User: Which surface does the nanobody cover on this target, a four helix bundle protein from Bacteroidales?

Target sequence: MNNAIDLAFLTVKVATLKDEKAKMIVEGASLAYNIAQVTRFRSMIVELSQICNYIVYKARITGECTQGEYDLALECQRQIEECNKQIAKHETMTMVDGISLLIDMLGNLNKK

Starting nanobody: EVQLVESGGGLVQAGGSLRLSCVASGIDIDKSAMAWYRQPPGNERDWVATIKRSVLLYADSVKGRFTVSRDNAKNTLYLQMNSLEPEDTATYYCWDYNNQIWGQGTLVTVSS

Computed backbone of the complex, before any changes:
């Protein structure tokens, strides 16, 4: 099951809620989820970079780079690019969730 | 002593499946970058798949057909091979990037 699909399903449910406390709780859960996803993808970039560092180090020491090593490095690059796309997506949703929570809180204060 | 022992190879018809195992001792595979390589008869070792923490990388020739995984409790690395082709015929090796050691290999023969 895709976590993005699960969260999208929850977000649709929040949009139909009239209870401001329930809405803010689900928005907080969405915020936490998106922050966790950013952390996860940043960690993956670190791991991918370490693999590339092994390849580069070996190539410098030996003067050689096999086709398999080159293919591995290219796959690392492709996955880093995908991680960056996911980070941008989840950072955008984090900003949306944070702004939504702020607006909900201001609305509550305005209603006295 | 660090040791890697592969098993699960054999003769299989094209279109079939096999699961390879690599039991590690003397290391914690959860903390190491691990890989599968293969050496077709009369050819050099070629990269198949790499796993480091949650990062999974595959050579283009095996994407969608092979899956690398591990069981940390058993300290065992796996390669699930589906939709096998005669070109997959090779001795398959487990590799530990951190300690730079190979297993002894397990032969996979795919008949047409």
């Amino acid at each position: 099951m895709n976590n993005a699909i699960d969260l999208a399903f929850l977000t649709v449910k929040v949009a139909t809620l009239k209870d401001e406390k329930a809405k803010m709780i689900v928005e907080g859960a969405s915020l936490a989820y998106n922050i966790a996803q950013v952390t996860r993808f940043r960690s993956m970039i670190v791991e991918l970079s370490q693999i590339c560092n092994y390849i580069v180090y070996k190539a410098r020491i030996t003067g050689e780079c096999t086709q398999g090593e080159y293919d591995l490095a290219l796959e690392c690059q492709r996955q880093i690019e995908e991680c960056n796309k996911q980070i941008a997506k989840h950072e955008t949703m984090t900003m949306v969730d944070g702004i939504s929570l702020l607006i909900d809180m201001l609305g509550n204060l305005n209603k006295k | 002593e660090v040791q890697l022992v592969e098993s699960g190879g054999g003769l299989v018809q094209a279109g079939g499946s096999l699961r390879l195992s690599c039991v590690a001792s003397g290391i914690d595979i959860d903390k190491s970058a691990m890989a599968w390589y293969r050496q077709p008869p009369g050819n050099e070792r070629d990269w198949v798949a790499t796993i480091k923490r949650s990062v999974l990388l595959y050579a283009d020739s095996v994407k969608g057909r092979f899956t690398v995984s591990r069981d940390n409790a058993k300290n065992t690395l796996y390669l699930q091979m589906n939709s096998l082709e005669p070109e997959d015929t090779a001795t398959y090796y487990c590799w530990d990037y951190n300690n730079q050691i190979w297993g002894q290999g397990t032969l996979v023969t795919v008949s047409s």

Model: It covers a helical face where the target's Leu48, Ile51, Tyr54 and Leu72 lie among acidic residues such as Glu47 and Glu75. Numbering runs sequentially along each chain, without an antibody scheme. Every structure and effect on binding here is computed, not measured.

User: The first candidate alters the binder's CDR2, with valine in place of Leu56, tryptophan in place of Leu57 and lysine in place of Tyr58. What happens?

Model: Leu56's backbone hydrogen-bonds to target Gln79, Leu57 rests on target Leu48, Leu72, Glu75, Cys76 and Gln79, and Tyr58 grazes Glu75. The candidate is far less likely to bind, by the model. No reliable placement emerges; tryptophan may overfill leucine's space. The starting nanobody remains the working design.

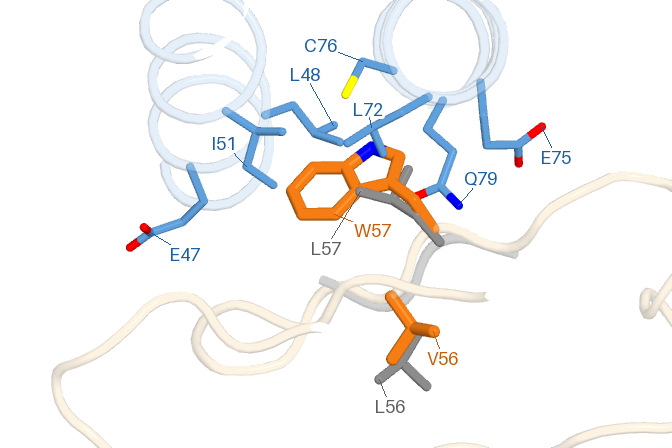
Tryptophan in place of Leu57 and valine in place of Leu56, overlaid on the earlier pose near target Leu72 and Gln79, with old side chains gray, new ones orange and target residues blue. The close-ups each come from a single predicted structure, whose polar contacts are dashed; the discussion ignores those that don't recur across predictions.

User: What about tryptophan in place of Ser54 and tyrosine in place of Val55?

Model: In CDR2, Ser54 brushes target Met44, while Val55 lies against Met44, Glu47 and Leu48. Predicted binding becomes much less likely. The complex is uncertain, but two large rings could crowd the helix.

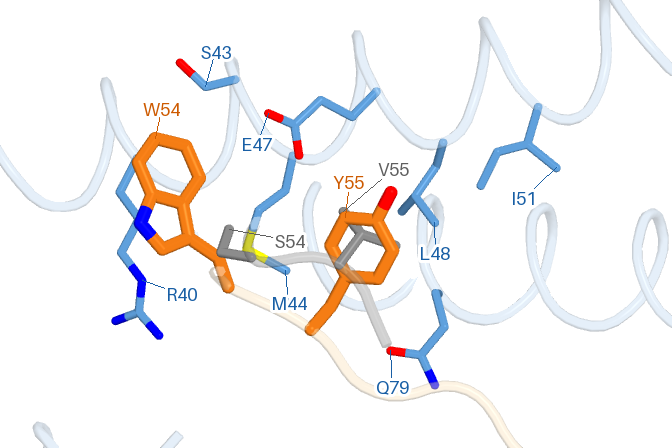
Tryptophan in place of Ser54 and tyrosine in place of Val55, beside target Met44, Glu47 and Leu48.

User: And asparagine in place of both Lys52 and Arg53, with glutamine in place of Asn98?

Model: Both basic CDR2 residues form salt bridges with target Glu47, and Lys52 also meets Gln50 and Ile51. Asn98, in CDR3, has no steady partner. This candidate is more likely to bind, by the model, and becomes the working design.

Asn52 lies against target Glu47, Asn53 makes a backbone hydrogen bond to it, and Gln98 grazes target Tyr54. Elsewhere, binder Ala33 reaches that tyrosine and binder Tyr37 hydrogen-bonds to target Glu69, though the bond to target Gln79 goes. Shorter side chains may let the nanobody settle differently, but no single change can take the credit.

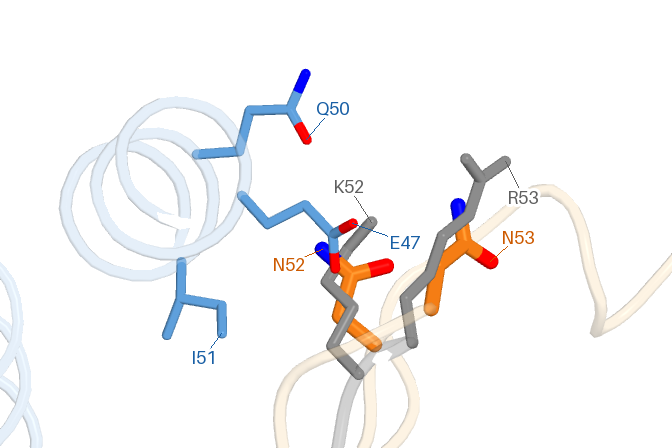
Asparagine in place of Lys52 and Arg53, with target Glu47, Gln50 and Ile51.

User: How about arginine in place of Thr50, threonine in place of Ser54 and lysine in place of Leu57?

Model: In the working design, Thr50 touches target Ile51, Ser54 hydrogen-bonds to target Glu47, and Leu57 touches target Leu72. The model finds binding far less likely and offers no dependable arrangement. Burying charges against hydrophobic residues is a plausible cost.

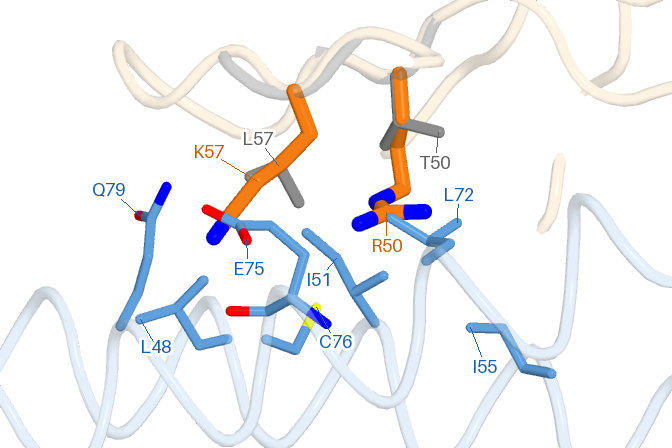
Arginine in place of Thr50 and lysine in place of Leu57, overlaid on the earlier pose near target Ile51 and Leu72.

User: What follows from aspartate in place of Ser54 and valine in place of Tyr97?

Model: Ser54 bonds to target Glu47, and Tyr97 of CDR3 leans on target Tyr54. This pair is much less likely to bind, by the model. Its contacts are unresolved, though charge repulsion and a lost aromatic contact could both contribute.

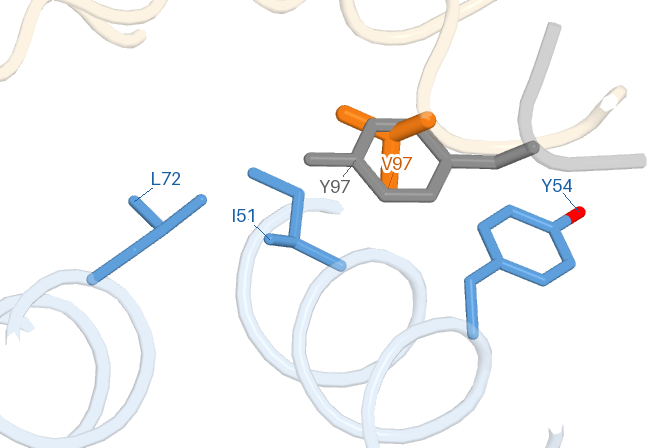
Valine in place of Tyr97, near target Ile51, Tyr54 and Leu72.

User: What does lysine in place of Trp95 do alone?

Model: Trp95, in CDR3, lies against target Lys58. Binding is less likely, by the model. The lysine only skims target Glu69, and the framework loses hydrogen bonds from Tyr37 to target Glu69 and from Asp46 to target Thr66, despite gaining other contacts. Trading a broad ring for a positive charge near Lys58 probably shifts the interface.

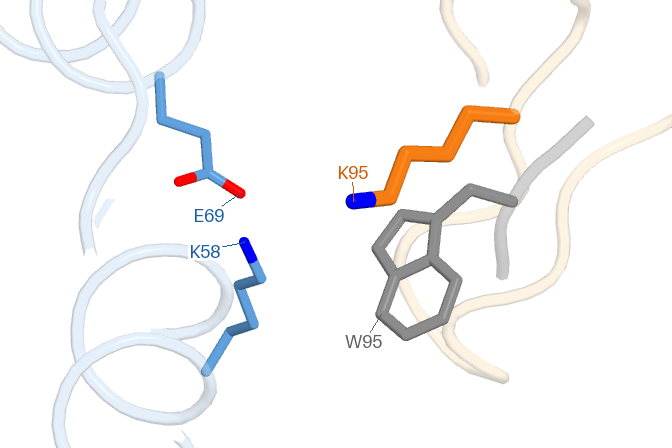
Lysine in place of Trp95, with target Lys58 and Glu69.

User: And glutamate in place of Val55, with tyrosine in place of Trp95?

Model: Val55 sits against target Glu47, Leu48 and Ile51, and Trp95 against target Lys58. The predicted chance of binding falls sharply, leaving no trustworthy structure. Glutamate seems ill suited to a greasy patch beside an acid, and the smaller ring may also matter.

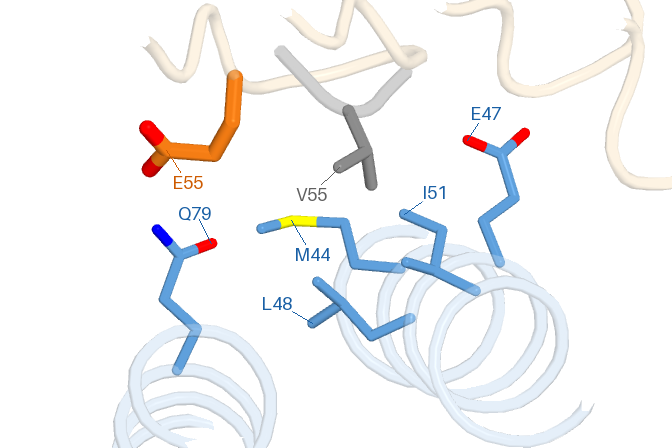
Glutamate in place of Val55, near target Glu47, Leu48 and Ile51.

User: Suppose there is tyrosine in place of Leu57 and glutamine in place of Tyr97?

Model: The old residues touch target Leu72 and Tyr54, respectively. By the model, this candidate is far less likely to bind. With no clear docking, I can only infer crowding at the first site or lost ring contact at the second.

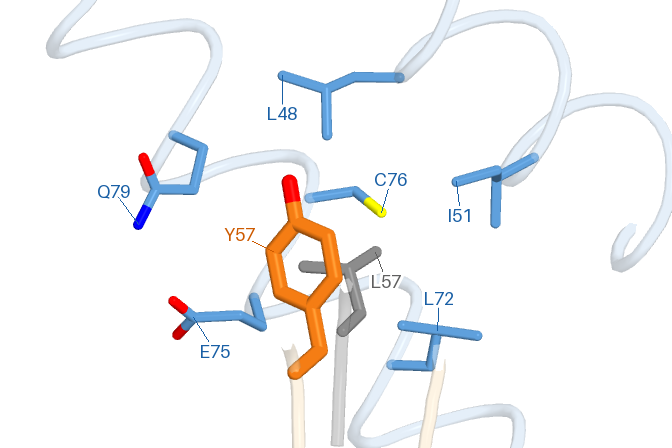
Tyrosine in place of Leu57, near target Leu48, Leu72 and Glu75.

User: What about aspartate in place of Thr50 and glutamate in place of Leu57?

Model: These positions cover target Ile51 and Leu72. Binding comes out much less likely in the prediction, with no settled orientation. The acids would probably shed water to face hydrophobic side chains, with target Glu75 close enough to repel.

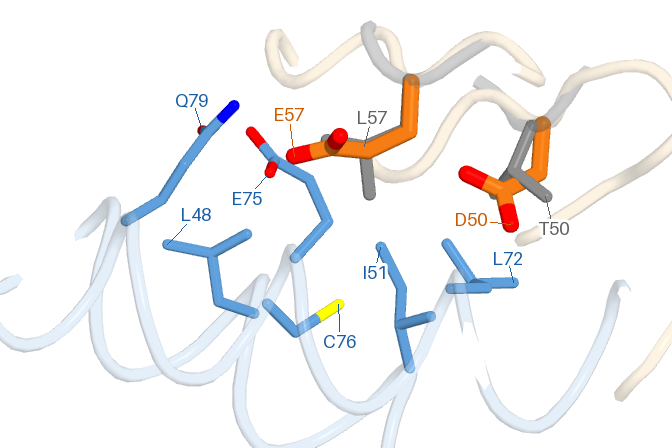
Aspartate in place of Thr50 and glutamate in place of Leu57, overlaid on the earlier pose near target Ile51, Leu72 and Glu75.

User: How does valine in place of Ser54 fare, with isoleucine in place of both Leu57 and Tyr97?

Model: Their target partners are Glu47, Leu72 and Tyr54, in that order. The model rates this candidate far less likely to bind and cannot place it reliably. Losing serine's hydroxyl or tyrosine's ring could matter, but the three effects cannot be separated here.

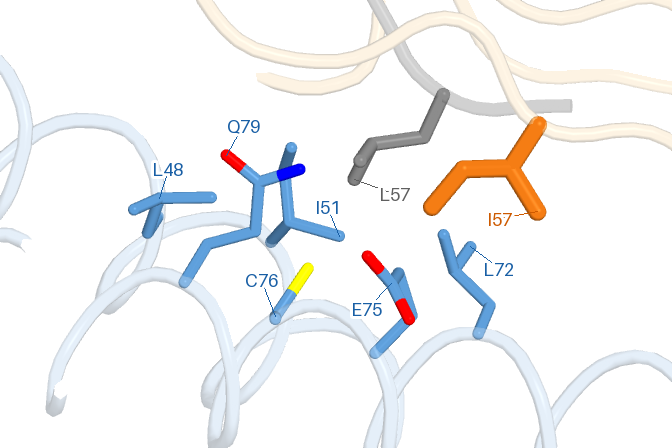
Isoleucine in place of Leu57, near target Ile51, Leu72 and Glu75.

User: And just lysine in place of Ser54?

Model: Serine hydrogen-bonds to target Glu47 through backbone and side chain. This change alone makes binding far less likely, by the model. A salt bridge might seem available, yet no credible complex forms. Perhaps this spot in the loop accommodates a long side chain poorly.

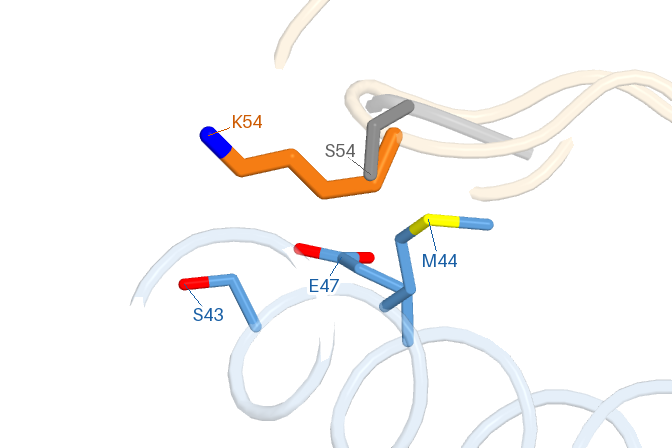
Lysine in place of Ser54, with target Ser43, Met44 and Glu47.

User: What of isoleucine in place of Thr50, alanine in place of Ser54 and tyrosine in place of Leu57?

Model: The originals meet target Ile51, Glu47 and Leu72, respectively. Modelled binding is much less likely, and the geometry is undetermined. Extra bulk over the hydrophobic patch may be responsible, as may the missing serine hydroxyl.

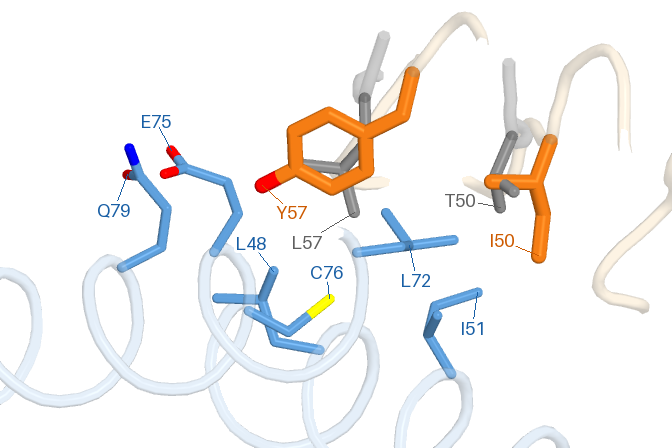
Isoleucine in place of Thr50 and tyrosine in place of Leu57, near target Ile51 and Leu72.

User: What happens with lysine in place of Asn52 and arginine in place of Ser54?

Model: Both current residues contact target Glu47. The candidate is less likely to bind, by the model. Lys52 regains its salt bridge to Glu47 and its contacts with target Gln50 and Ile51, while Arg54 lies against target Met44 and the like-charged Arg40. Framework bonds to target Glu69 and Thr66 disappear. Those losses and the repulsion may outweigh the bridge.

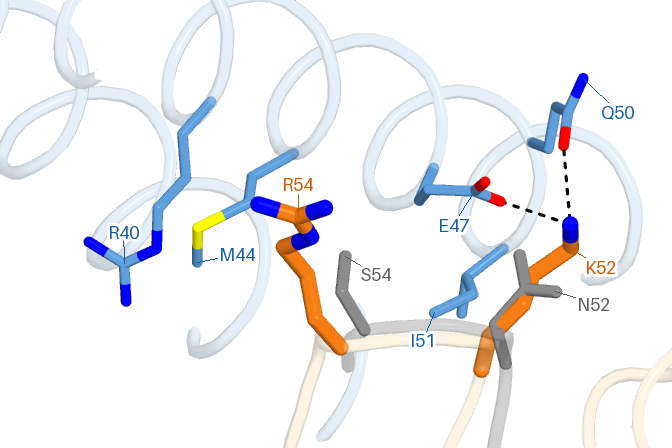
Lysine in place of Asn52 and arginine in place of Ser54, with target Arg40, Met44, Glu47 and Gln50.

User: And leucine in place of Ala33, with methionine in place of Asn52?

Model: Ala33, in CDR1, touches target Tyr54, and Asn52 touches target Glu47. The prediction makes binding far less likely. It yields no firm contacts, though the larger side chains might hold the surfaces apart.

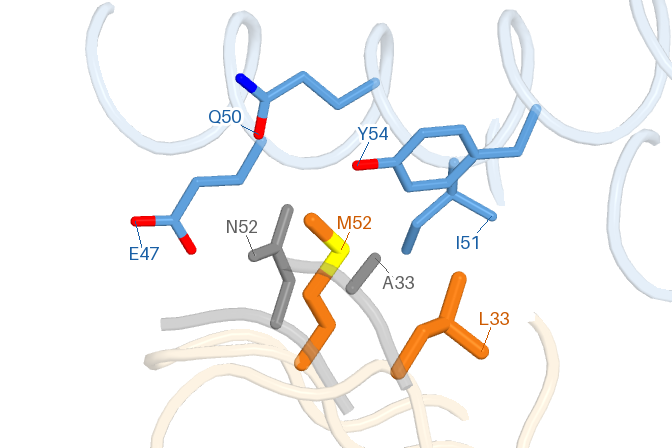
Leucine in place of Ala33 and methionine in place of Asn52, near target Glu47 and Tyr54.

User: How about aspartate in place of Ser54 together with tyrosine in place of Trp95?

Model: Ser54 bonds to target Glu47, while Trp95 covers target Lys58. This combination is much less likely to bind, by the model, and lacks a convincing fit. Aspartate may repel Glu47, and tyrosine offers less surface than tryptophan.

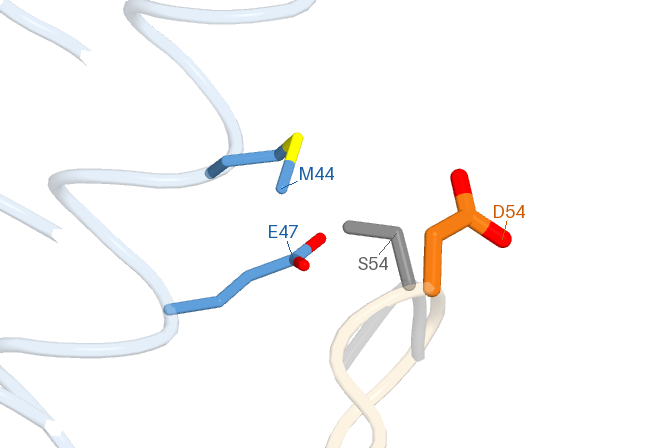
Aspartate in place of Ser54, beside target Met44 and Glu47.

User: What does glycine in place of Ser54 do?

Model: It removes the hydroxyl that hydrogen-bonds to target Glu47. By the model, binding is more likely, so glycine joins the working design. Gly54 only brushes Glu47, so contacts do not explain the gain. Glycine may allow a backbone turn that other residues strain to adopt.

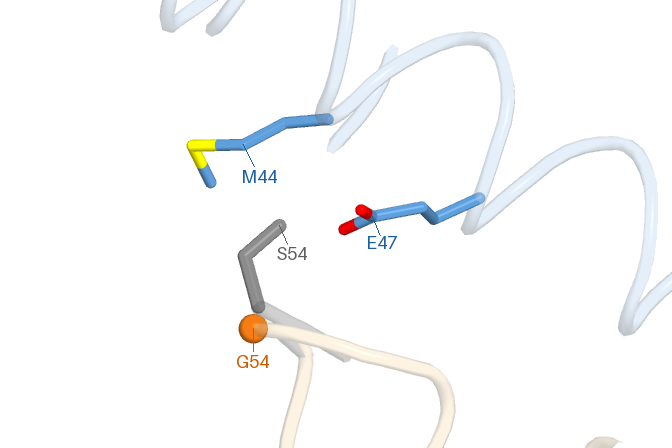
Glycine in place of Ser54, beside target Met44 and Glu47.

User: And isoleucine in place of Leu57, with methionine in place of Gln100?

Model: Binder Leu57 touches target Leu72, and Gln100 of CDR3 touches target Tyr57. The candidate is more likely to bind, by the model, and both changes are kept. Ile57 meets target Leu72 and Glu75, while Met100 extends across target Tyr57, Lys58 and Ile61. Broader nonpolar contact is a likely reason, although neither change is tested alone.

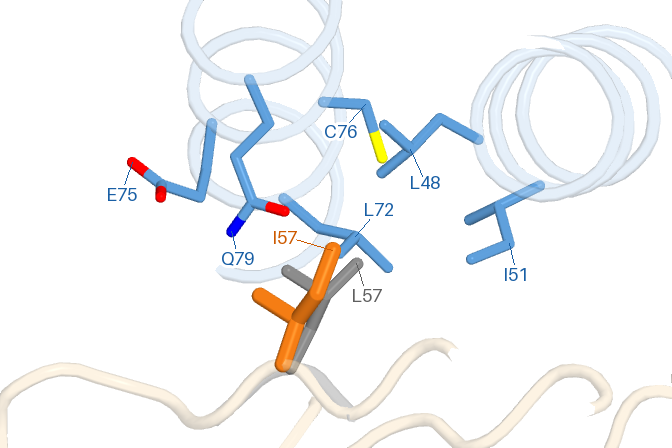
Isoleucine in place of Leu57, near target Leu48, Leu72 and Glu75.

User: Which design comes out best overall?

Model: The one carrying Asn52, Asn53, Gly54, Ile57, Gln98 and Met100. It is far more likely to bind than the start, by the model, with moderate confidence in its predicted interface.

Final sequence: EVQLVESGGGLVQAGGSLRLSCVASGIDIDKSAMAWYRQPPGNERDWVATINNGVLIYADSVKGRFTVSRDNAKNTLYLQMNSLEPEDTATYYCWDYQNMIWGQGTLVTVSS

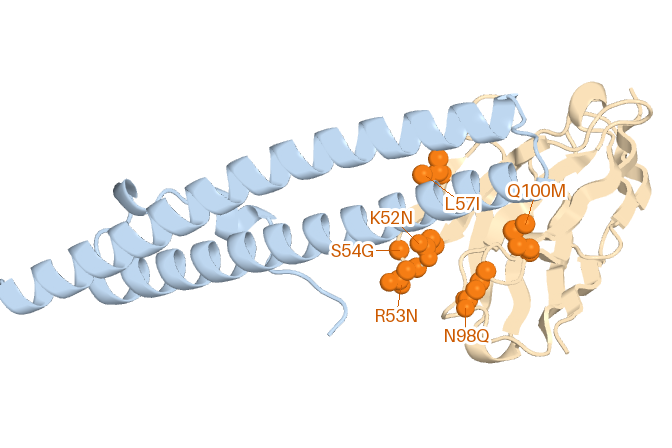
The whole final complex, with the target pale blue, the binder pale orange and side chains that differ from the start as orange spheres.

User: So what does this target want from a binder?

Model: The predictions favor a compact, uncharged CDR2 surface. Binder Asn52, Asn53 and Gly54 hydrogen-bond to target Glu47 in the final complex, while Thr50, Val55 and Ile57 cover target Ile51, Leu48 and Leu72 with modestly sized side chains.

Around target Tyr54, they favor the binder's small Ala33, aromatic Tyr97 and neutral Gln98, with large nonpolar Trp95 and Met100 over target Tyr57, Lys58 and Ile61. In the framework, Tyr37 and Asp46 supply hydrogen bonds to target Glu69 and Thr66, and Trp47 covers target Gly68 and Leu72.

They disfavor charges at binder positions 50, 55 and 57, bulky residues in CDR2, and loss of the CDR3 rings, though only positions 54 and 95 are tested singly. Even beside the acidic target Glu47, the predictions prefer small neutral residues to long positive ones.